# A nanobody against a DUF4376 domain-containing protein

The binder covers a surface of the DUF4376 domain-containing protein made of several strands, with loops and helices alongside. Acidic side chains there mix with glycines and hydrophobic residues.

Target sequence: MSEALLPPEILAKADVRHDEYAWRIGDLPEVIEAARARGLRNIGGQLQIRTEDAIGECDWVQIDACQLIPPMLPWEAQVEMAANVALQDLQLLKAEFDFAREIKEAFPEPVERLIAAGGKIEDAIWFVWYADTQADA

Starting nanobody (VHH): EVQLVESGGGVVQPGRSLRLSCAASGFMHMFRWPHWVRQAPGKGLEWIGNIKKVSLRMYNPSLKSLVTISRDDSTNTLYLQMNSLRAEDTAIYYCARKLKIDGQAGIARYWGKGTLVTVSS

Predicted starting complex, target first:
Amino acid sequence: MSEALLPPEILAKADVRHDEYAWRIGDLPEVIEAARARGLRNIGGQLQIRTEDAIGECDWVQIDACQLIPPMLPWEAQVEMAANVALQDLQLLKAEFDFAREIKEAFPEPVERLIAAGGKIEDAIWFVWYADTQADA
Amino acid sequence: EVQLVESGGGVVQPGRSLRLSCAASGFMHMFRWPHWVRQAPGKGLEWIGNIKKVSLRMYNPSLKSLVTISRDDSTNTLYLQMNSLRAEDTAIYYCARKLKIDGQAGIARYWGKGTLVTVSS
């Protein structure tokens, strides 16, 4: 996956399952900027619950950074526009949703198991993120 | 709400190929495409794979060489192409959304009725 091309310090913060890379919401601006700096086009991502025993997809809490970018633009322009859209949409998403509430309402059983095991819901909040290269696009 | 309807199952001989379909209704974006999952008789759920974009196809490593997932955006249809079928591929095949898959303990919040594939001579 093209996310493996990100800098080691960014990858160290990822939760990687089945070759899908997720980060904490607070780390996403750094991930998006690192992808931009490496010429990767930020595609987008979605909110997930991730616990030791579960992965759940919140597909209504999502970013598609490339949907409206004209594909005929030079790659470098697409990379810049996608990063800017991703950062803007992340701020809008954070303003629109209470992520803990979305996860708790959608996946009550994994949340209950997490809490019973002494965990906190904040520790299960992850955002899977995707980027690509021109060769893969 | 999205409805999911699988089709294309049936009885096939070992070594043959089969393509399953999943018709989805409602507005689709790249994260709304369902996953393919199967359940063999007497076994738990097994995740097969998912497609989010042409460049974002994910497969169960144990099945990667046997299956291809594709979609038709104009008809909101998800496909599973299976090749070189074996008796152990006999299962009910589902398309499913809001997956809870980790350590094979996952369960879908939304899925279709399934389509039965029987691989037998």
């Amino acid at each position: 996956m093209s996310e493996a091309l990100l800098p080691p310090e960014i990858l160290a913060k990822a939760d990687v399952r089945h070759d899908e890379y997720a980060w904490r919401i607070g780390d996403l601006p750094e991930v998006i900027e690192a992808a931009r700096a490496r010429g990767l086009r930020n595609i987008g991502g979605q909110l997930q619950i991730r616990t030791e025993d579960a992965i759940g997809e919140c597909d209504w809490v999502q970013i598609d950074a490339c949907q409206l970018i004209p594909p005929m633009l030079p790659w470098e322009a697409q990379v810049e526009m996608a990063a800017n859209v991703a950062l803007q949409d992340l701020q809008l998403l954070k303003a629109e949703f209470d992520f803990a509430r979305e996860i708790k309402e959608a996946f009550p059983e994994p949340v209950e198991r997490l809490i019973a095991a002494g965990g906190k819901i904040e520790d299960a909040i992850w955002f899977v993120w995707y980027a690509d290269t021109q060769a893969d696009a | 709400e999205v409805q999911l309807v699988e089709s294309g199952g049936g009885v096939v001989q070992p070594g043959r190929s089969l393509r399953l379909s999943c018709a989805a209704s409602g507005f689709m974006h790249m994260f709304r495409w369902p996953h393919w999952v199967r359940q063999a008789p007497g076994k738990g759920l097994e995740w097969i794979g998912n497609i989010k974009k042409v460049s974002l196809r994910m497969y169960n490593p144990s099945l990667k060489s046997l299956v291809t997932i594709s979609r038709d955006d104009s008809t909101n249809t998800l496909y599973l192409q299976m090749n070189s079928l074996r008796a152990e591929d006999t299962a009910i095949y589902y398309c499913a959304r809001k997956l809870k898959i980790d350590g094979q303990a996952g369960i879908a919040r939304y899925w279709g009725k399934g389509t039965l594939v029987t691989v037998s001579s």

Numbering is sequential along each chain, with no antibody scheme, and residues are the binder's unless marked as the target's. All structures and outcomes reflect a computational model's picture of the interface, not experiments. Each round is compared with the baseline, the best design so far.

## The binding loops and the target's central surface

Round 1 puts tyrosine in place of Arg32 (CDR1) and aspartate in place of Arg97 (CDR3), and is predicted to weaken binding. Arg32 only grazes target Asp59, whereas Arg97 forms a salt bridge with it. The variant has no reliable pose, but an acid facing that aspartate would plausibly be repelled.

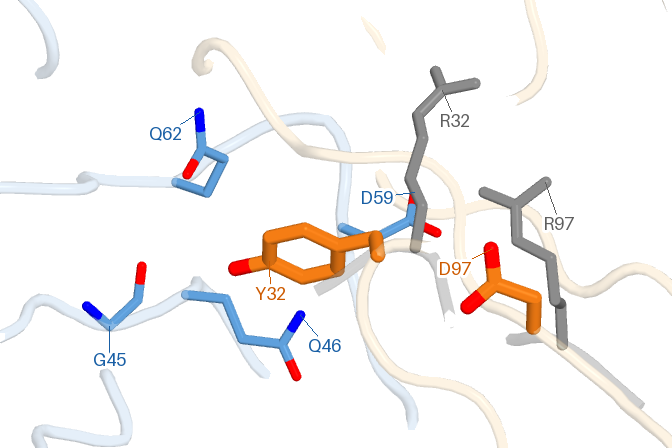
Tyrosine in place of Arg32 and aspartate in place of Arg97, with old side chains gray, new ones orange, and target residues including Asp59 and Gln62 blue. Dashes in these pictures mark polar contacts in a single prediction; the text follows the consensus of the predictions, so the two can differ.

Round 2, with lysine in place of Phe31 (CDR1) and arginine in place of Lys52 (CDR2), is computed to be unfavorable. Phe31 lies against target Gly44, Gly45 and Tyr130, while Lys52 pairs with target Glu57 and touches the same tyrosine. Although arginine keeps the charge, the variant cannot be placed confidently.

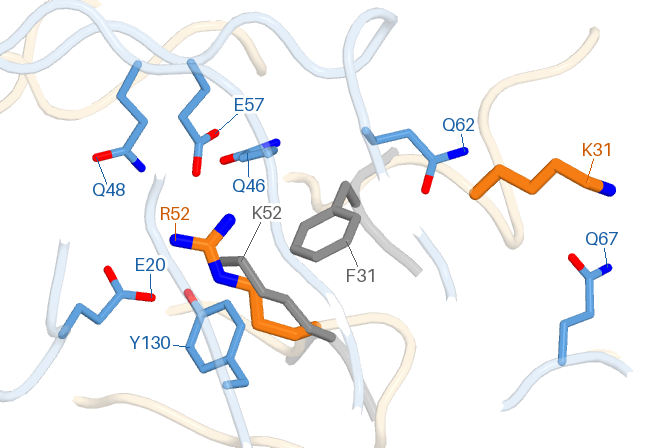
Lysine in place of Phe31 and arginine in place of Lys52, near target Glu57 and Tyr130.

In round 3, phenylalanine in place of Lys52 and valine in place of Lys100 (CDR3) are predicted to impair binding. No dependable pose emerges. Losing the salt bridge to target Glu57 may outweigh any relief from removing Lys100's positive charge near target Arg113.

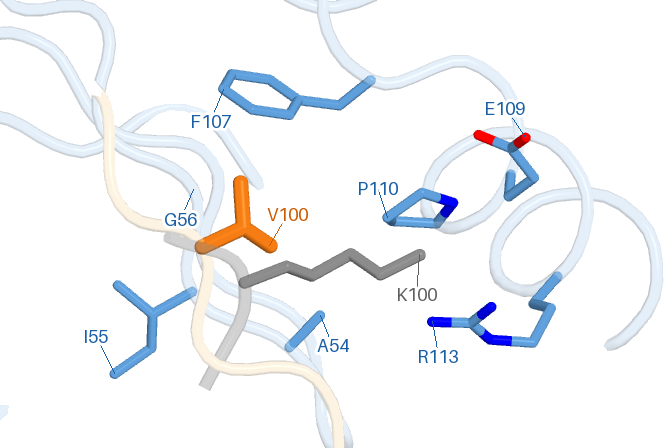
Valine in place of Lys100, near target Ala54, Pro110 and Arg113.

Round 4 tries leucine in place of Lys53 (CDR2), which is predicted to weaken binding. The lysine rests on target Ile43. Leucine might seem suited to that hydrophobic neighbor, yet the pose becomes uncertain, and this contact does not explain why.

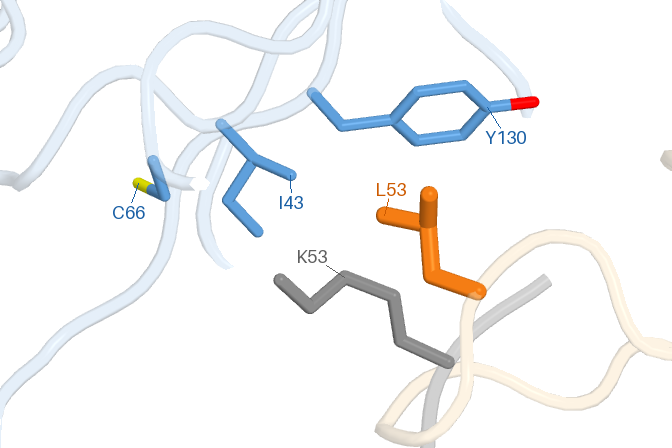
Leucine in place of Lys53, near target Ile43, Cys66 and Tyr130.

Round 5 combines arginine in place of Met30 (CDR1) with lysine in place of Met58 (CDR2), and is predicted to strengthen binding. Position 30 trades packing on target Ile43 for a glancing contact with target Gln62, and position 58 moves from target Glu20 to target Met1.

The binder shifts, bringing Trp33 onto target Gly44, Gly45 and Asp64. Phe31 leaves target Gly45 and Tyr130, and Lys52 loses its salt bridge. Added positive charge may suit this acidic surface, though neither change can be credited alone. Both enter the baseline.

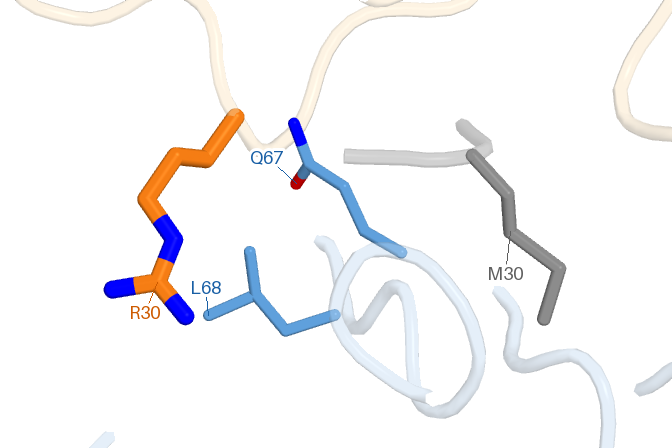
Arginine in place of Met30, near target Gln67 and Leu68.

In round 6, lysine in place of Trp33 (CDR1) and phenylalanine in place of Ile101 (CDR3) are computed to be strongly unfavorable. The variant lacks a trustworthy pose. Ile101 bonds to target Ile55 through its backbone, which phenylalanine could also do, so losing the tryptophan's new packing seems the likelier cause.

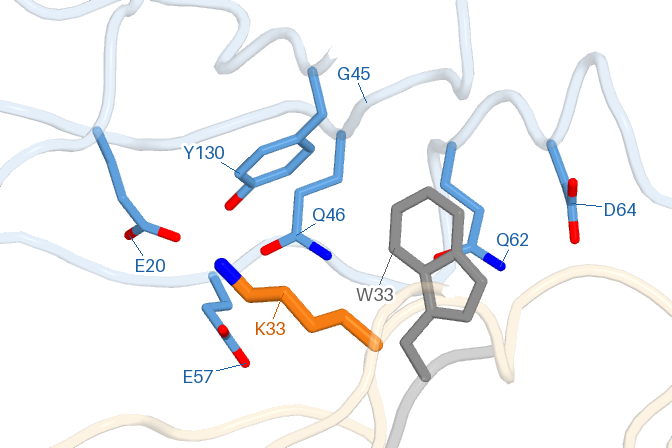
Lysine in place of Trp33, near target Gly45, Asp64 and Tyr130.

Round 7 places lysine in place of Phe31 and isoleucine in place of Asp102 (CDR3), and is predicted to impair binding. Phe31 now only brushes target Asp59 and Gln62, while Asp102 forms a salt bridge with target Arg113. Isoleucine cannot keep that pairing, and no clear pose results.

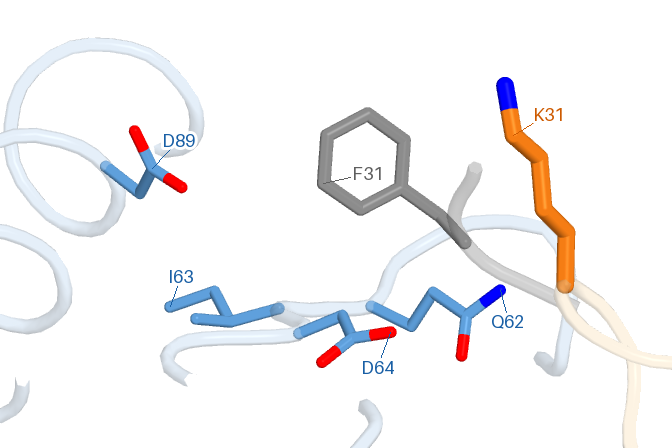
Lysine in place of Phe31, near target Gln62 and Asp64.

Round 8, with lysine in place of Phe31 and tryptophan in place of Lys52, is predicted to weaken binding greatly. Lys52 lies against target Tyr130, where a bulky ring may not fit. Without a reliable pose, its effect cannot be separated from the loss of Phe31.

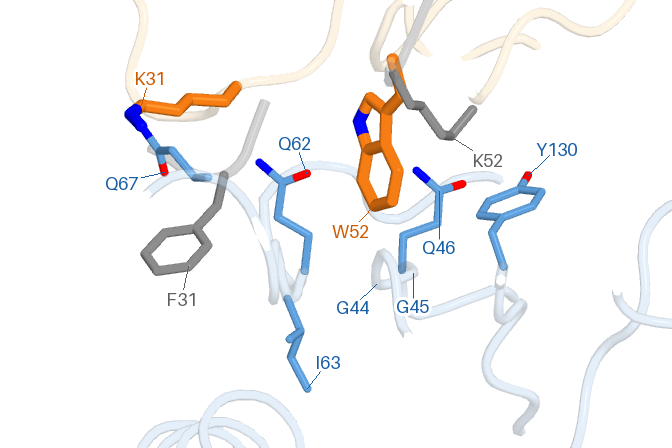
Lysine in place of Phe31 and tryptophan in place of Lys52, near target Gln62 and Tyr130.

Round 9 tests leucine in place of Lys53 on the current baseline, and is computed to be highly unfavorable. Here the lysine touches target Ile43 and Cys66. The variant cannot be positioned with confidence, suggesting that lysine supplies more than hydrophobic contact.

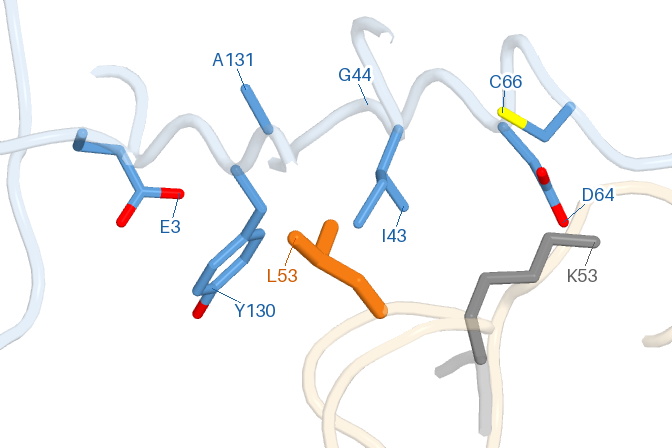
Leucine in place of Lys53, near target Glu3, Ile43 and Cys66.

## CDR3 along the target strand, with CDR1

In round 10, leucine in place of Lys100 and phenylalanine in place of Ile101 are predicted to improve binding. Lys100 contacts target Gly56 and Phe107 and pairs with target Glu109. Leucine instead nestles against target Phe107 and Pro110, a hydrophobic fit that may repay the lost salt bridge.

Phe101 keeps the backbone hydrogen bond to target Ile55, while Trp33 loses contact with target Gly44 and Asp64. Both changes carry forward, their separate contributions unknown.

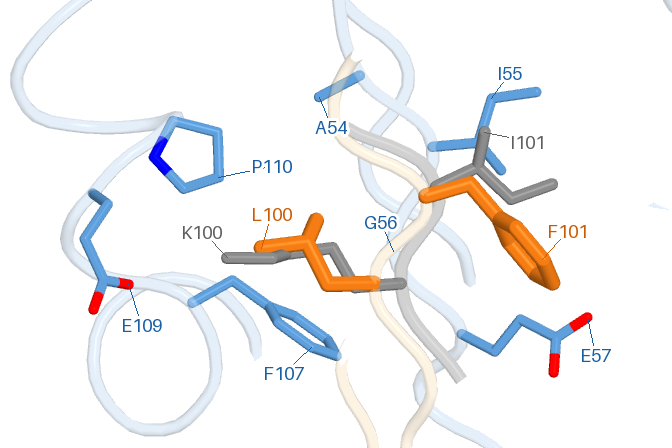
Leucine in place of Lys100 and phenylalanine in place of Ile101, near target Ile55, Phe107 and Pro110.

Round 11 brings leucine in place of Arg30 and valine in place of Phe101, and is computed to be unfavorable. Arg30's backbone hydrogen bond to target Gln62 gives way to faint contacts with target Gln62 and Asp64. Valine retains the backbone bond to target Ile55. The cost could lie in position 30's lost bond or charge, or in the smaller side chain at 101.

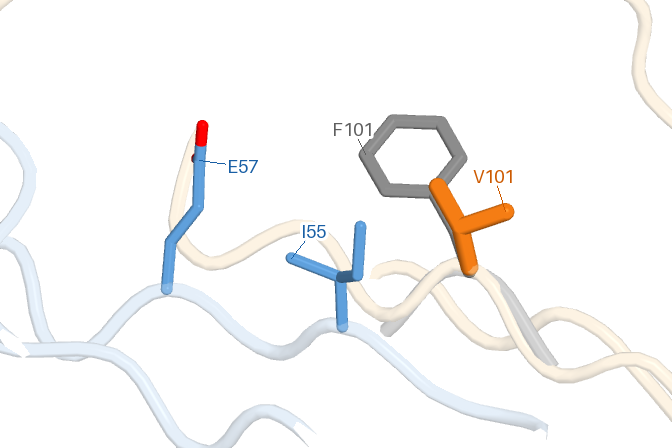
Valine in place of Phe101, near target Ile55 and Glu57.

With lysine in place of both Trp33 and Arg109 (CDR3), round 12 is predicted to impair binding severely. Trp33 covers target Gly45, while Arg109 bonds to the backbone of target Ala106 and leans on target Phe107. Lysine lacks the flat face of either residue, which may explain the absence of a convincing pose.

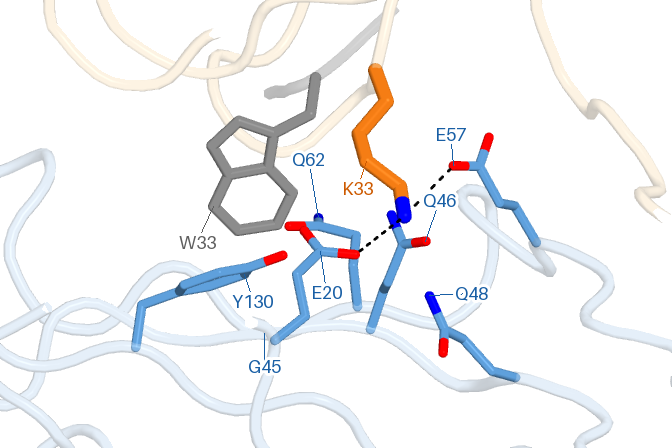
Lysine in place of Trp33, near target Gly45, Glu57 and Tyr130.

Round 13 puts isoleucine in place of Leu99 (CDR3) and is predicted to strengthen binding. Either residue bonds backbone to backbone with target Glu57, and Trp33 regains contact with target Gly44. Isoleucine's beta-branched side chain favors extended conformations, so it may steady this strand pairing. The change joins the baseline.

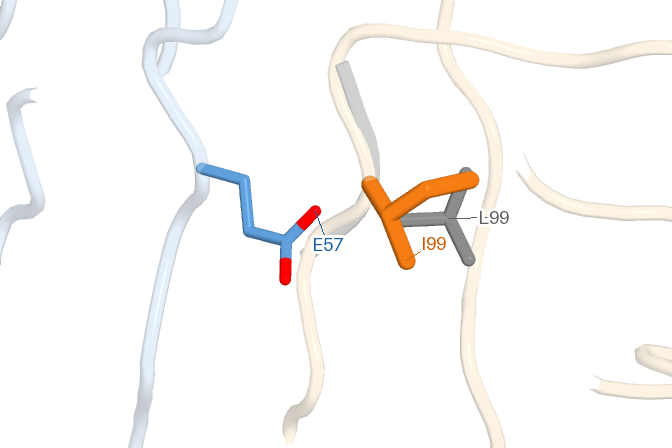
Isoleucine in place of Leu99, beside target Glu57.

## CDR2 and CDR1 around the target's acids and glycines

In round 14, leucine in place of Lys53 is predicted to weaken binding sharply. The lysine now forms a salt bridge with target Glu3, bonds to the backbone of target Ala131 and touches target Ile43. Leucine can make neither polar link and settles on target Ile43, Gly44, Gly45 and Gln62. The binder shifts, Trp33 leaves those glycines, and Lys52 loses its hydrogen bond to target Tyr130.

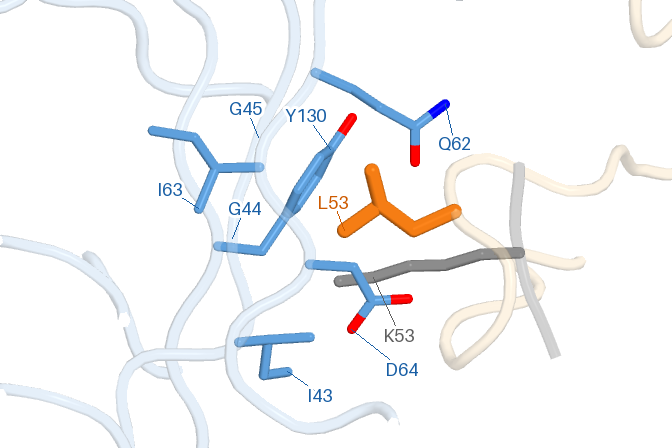
Leucine in place of Lys53, near target Ile43, Gly44, Gly45 and Gln62.

Round 15, with isoleucine in place of Lys58, is computed to be unfavorable. In this baseline the lysine pairs with target Glu20 and bonds to the backbone of target His18. Isoleucine keeps only packing against that glutamate, suggesting that the charged tip matters. Trp33 again leaves the target's glycines, although His29 gains a hydrogen bond to target Asp64.

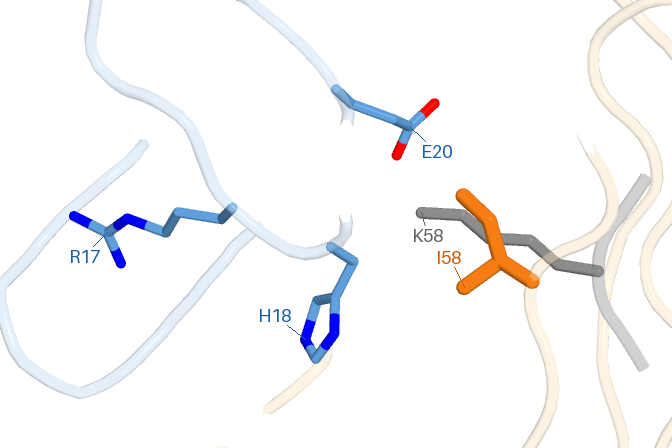
Isoleucine in place of Lys58, near target Arg17, His18 and Glu20.

Round 16 uses lysine in place of both Phe31 and Trp33, and is predicted to impair binding. Position 31 stays at the fringe of the interface. Trp33's packing on target Gly44, Gly45 and Tyr130 gives way to Lys33 salt bridges with target Glu20 and Glu57 and a hydrogen bond to target Tyr130. In the shifted pose Lys52 loses those same polar links, so the new lysine appears simply to take over its partners.

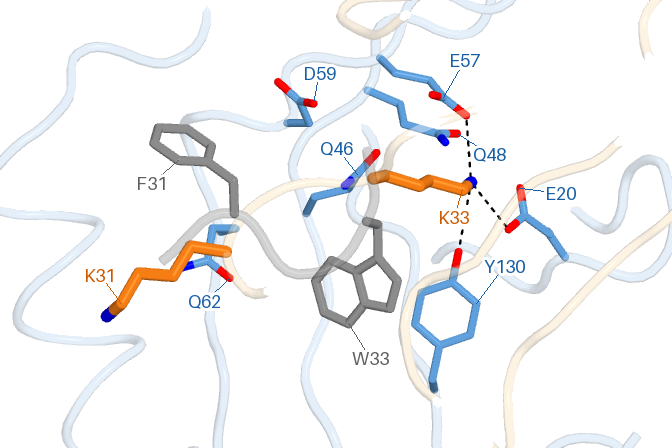
Lysine in place of both Phe31 and Trp33, near target Glu20, Glu57, Gln62 and Tyr130.

In round 17, lysine in place of Phe31 alone is computed to be strongly unfavorable. Phe31 only skims target Gln62, and Lys31 gains a backbone hydrogen bond to it. The harm seems indirect: Trp33 loses target Gly44, and Lys52 loses its bonds to target Glu57 and Tyr130. The milder result in round 16 suggests that Lys33 partly compensates there.

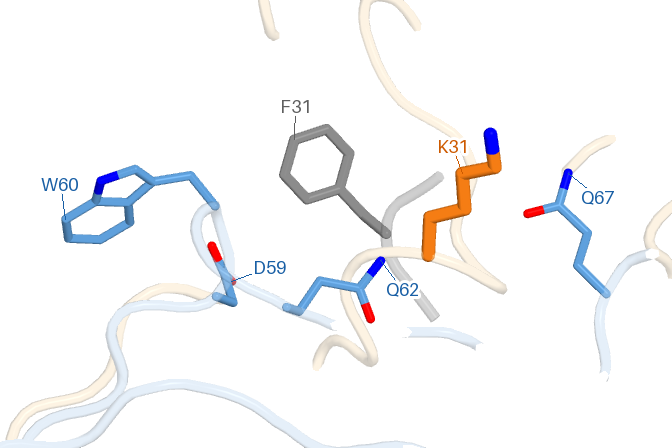
Lysine in place of Phe31, near target Asp59, Trp60 and Gln62.

## The whole interface

The best design is the round 13 baseline, predicted to bind far more strongly than the start. It carries Arg30, Lys58, Ile99, Leu100 and Phe101.

Final sequence: EVQLVESGGGVVQPGRSLRLSCAASGFMHRFRWPHWVRQAPGKGLEWIGNIKKVSLRKYNPSLKSLVTISRDDSTNTLYLQMNSLRAEDTAIYYCARKILFDGQAGIARYWGKGTLVTVSS

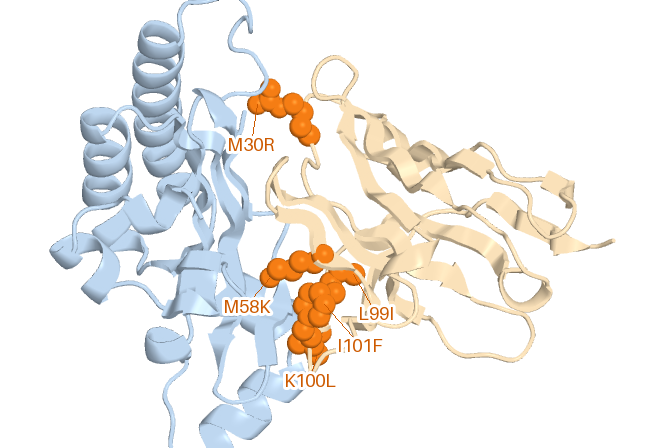
The final complex, with the target pale blue, the binder pale orange, and side chains that differ from the start as orange spheres.

The predictions favor positive side chains facing the target's acids: Lys52 at target Glu20 and Glu57, Lys53 at target Glu3, Lys58 at target Glu20, and Arg97 at target Asp59. Single changes support Lys53 and Lys58, while the others rest on paired changes.

In CDR3, they favor backbone pairing with target Ile55 and Glu57, with isoleucine at 99 and the hydrophobic pair Leu100 and Phe101, the leucine meeting target Phe107 and Pro110. In CDR1, they favor keeping aromatic Phe31 despite its sparse contacts and, less conclusively, Trp33 lying over the target's glycines.

The computed results argue against leucine at 53, isoleucine at 58 and lysine at 31. Added positive charge is not enough in itself, and new contacts tend not to pay when they dislodge Trp33 or Lys52.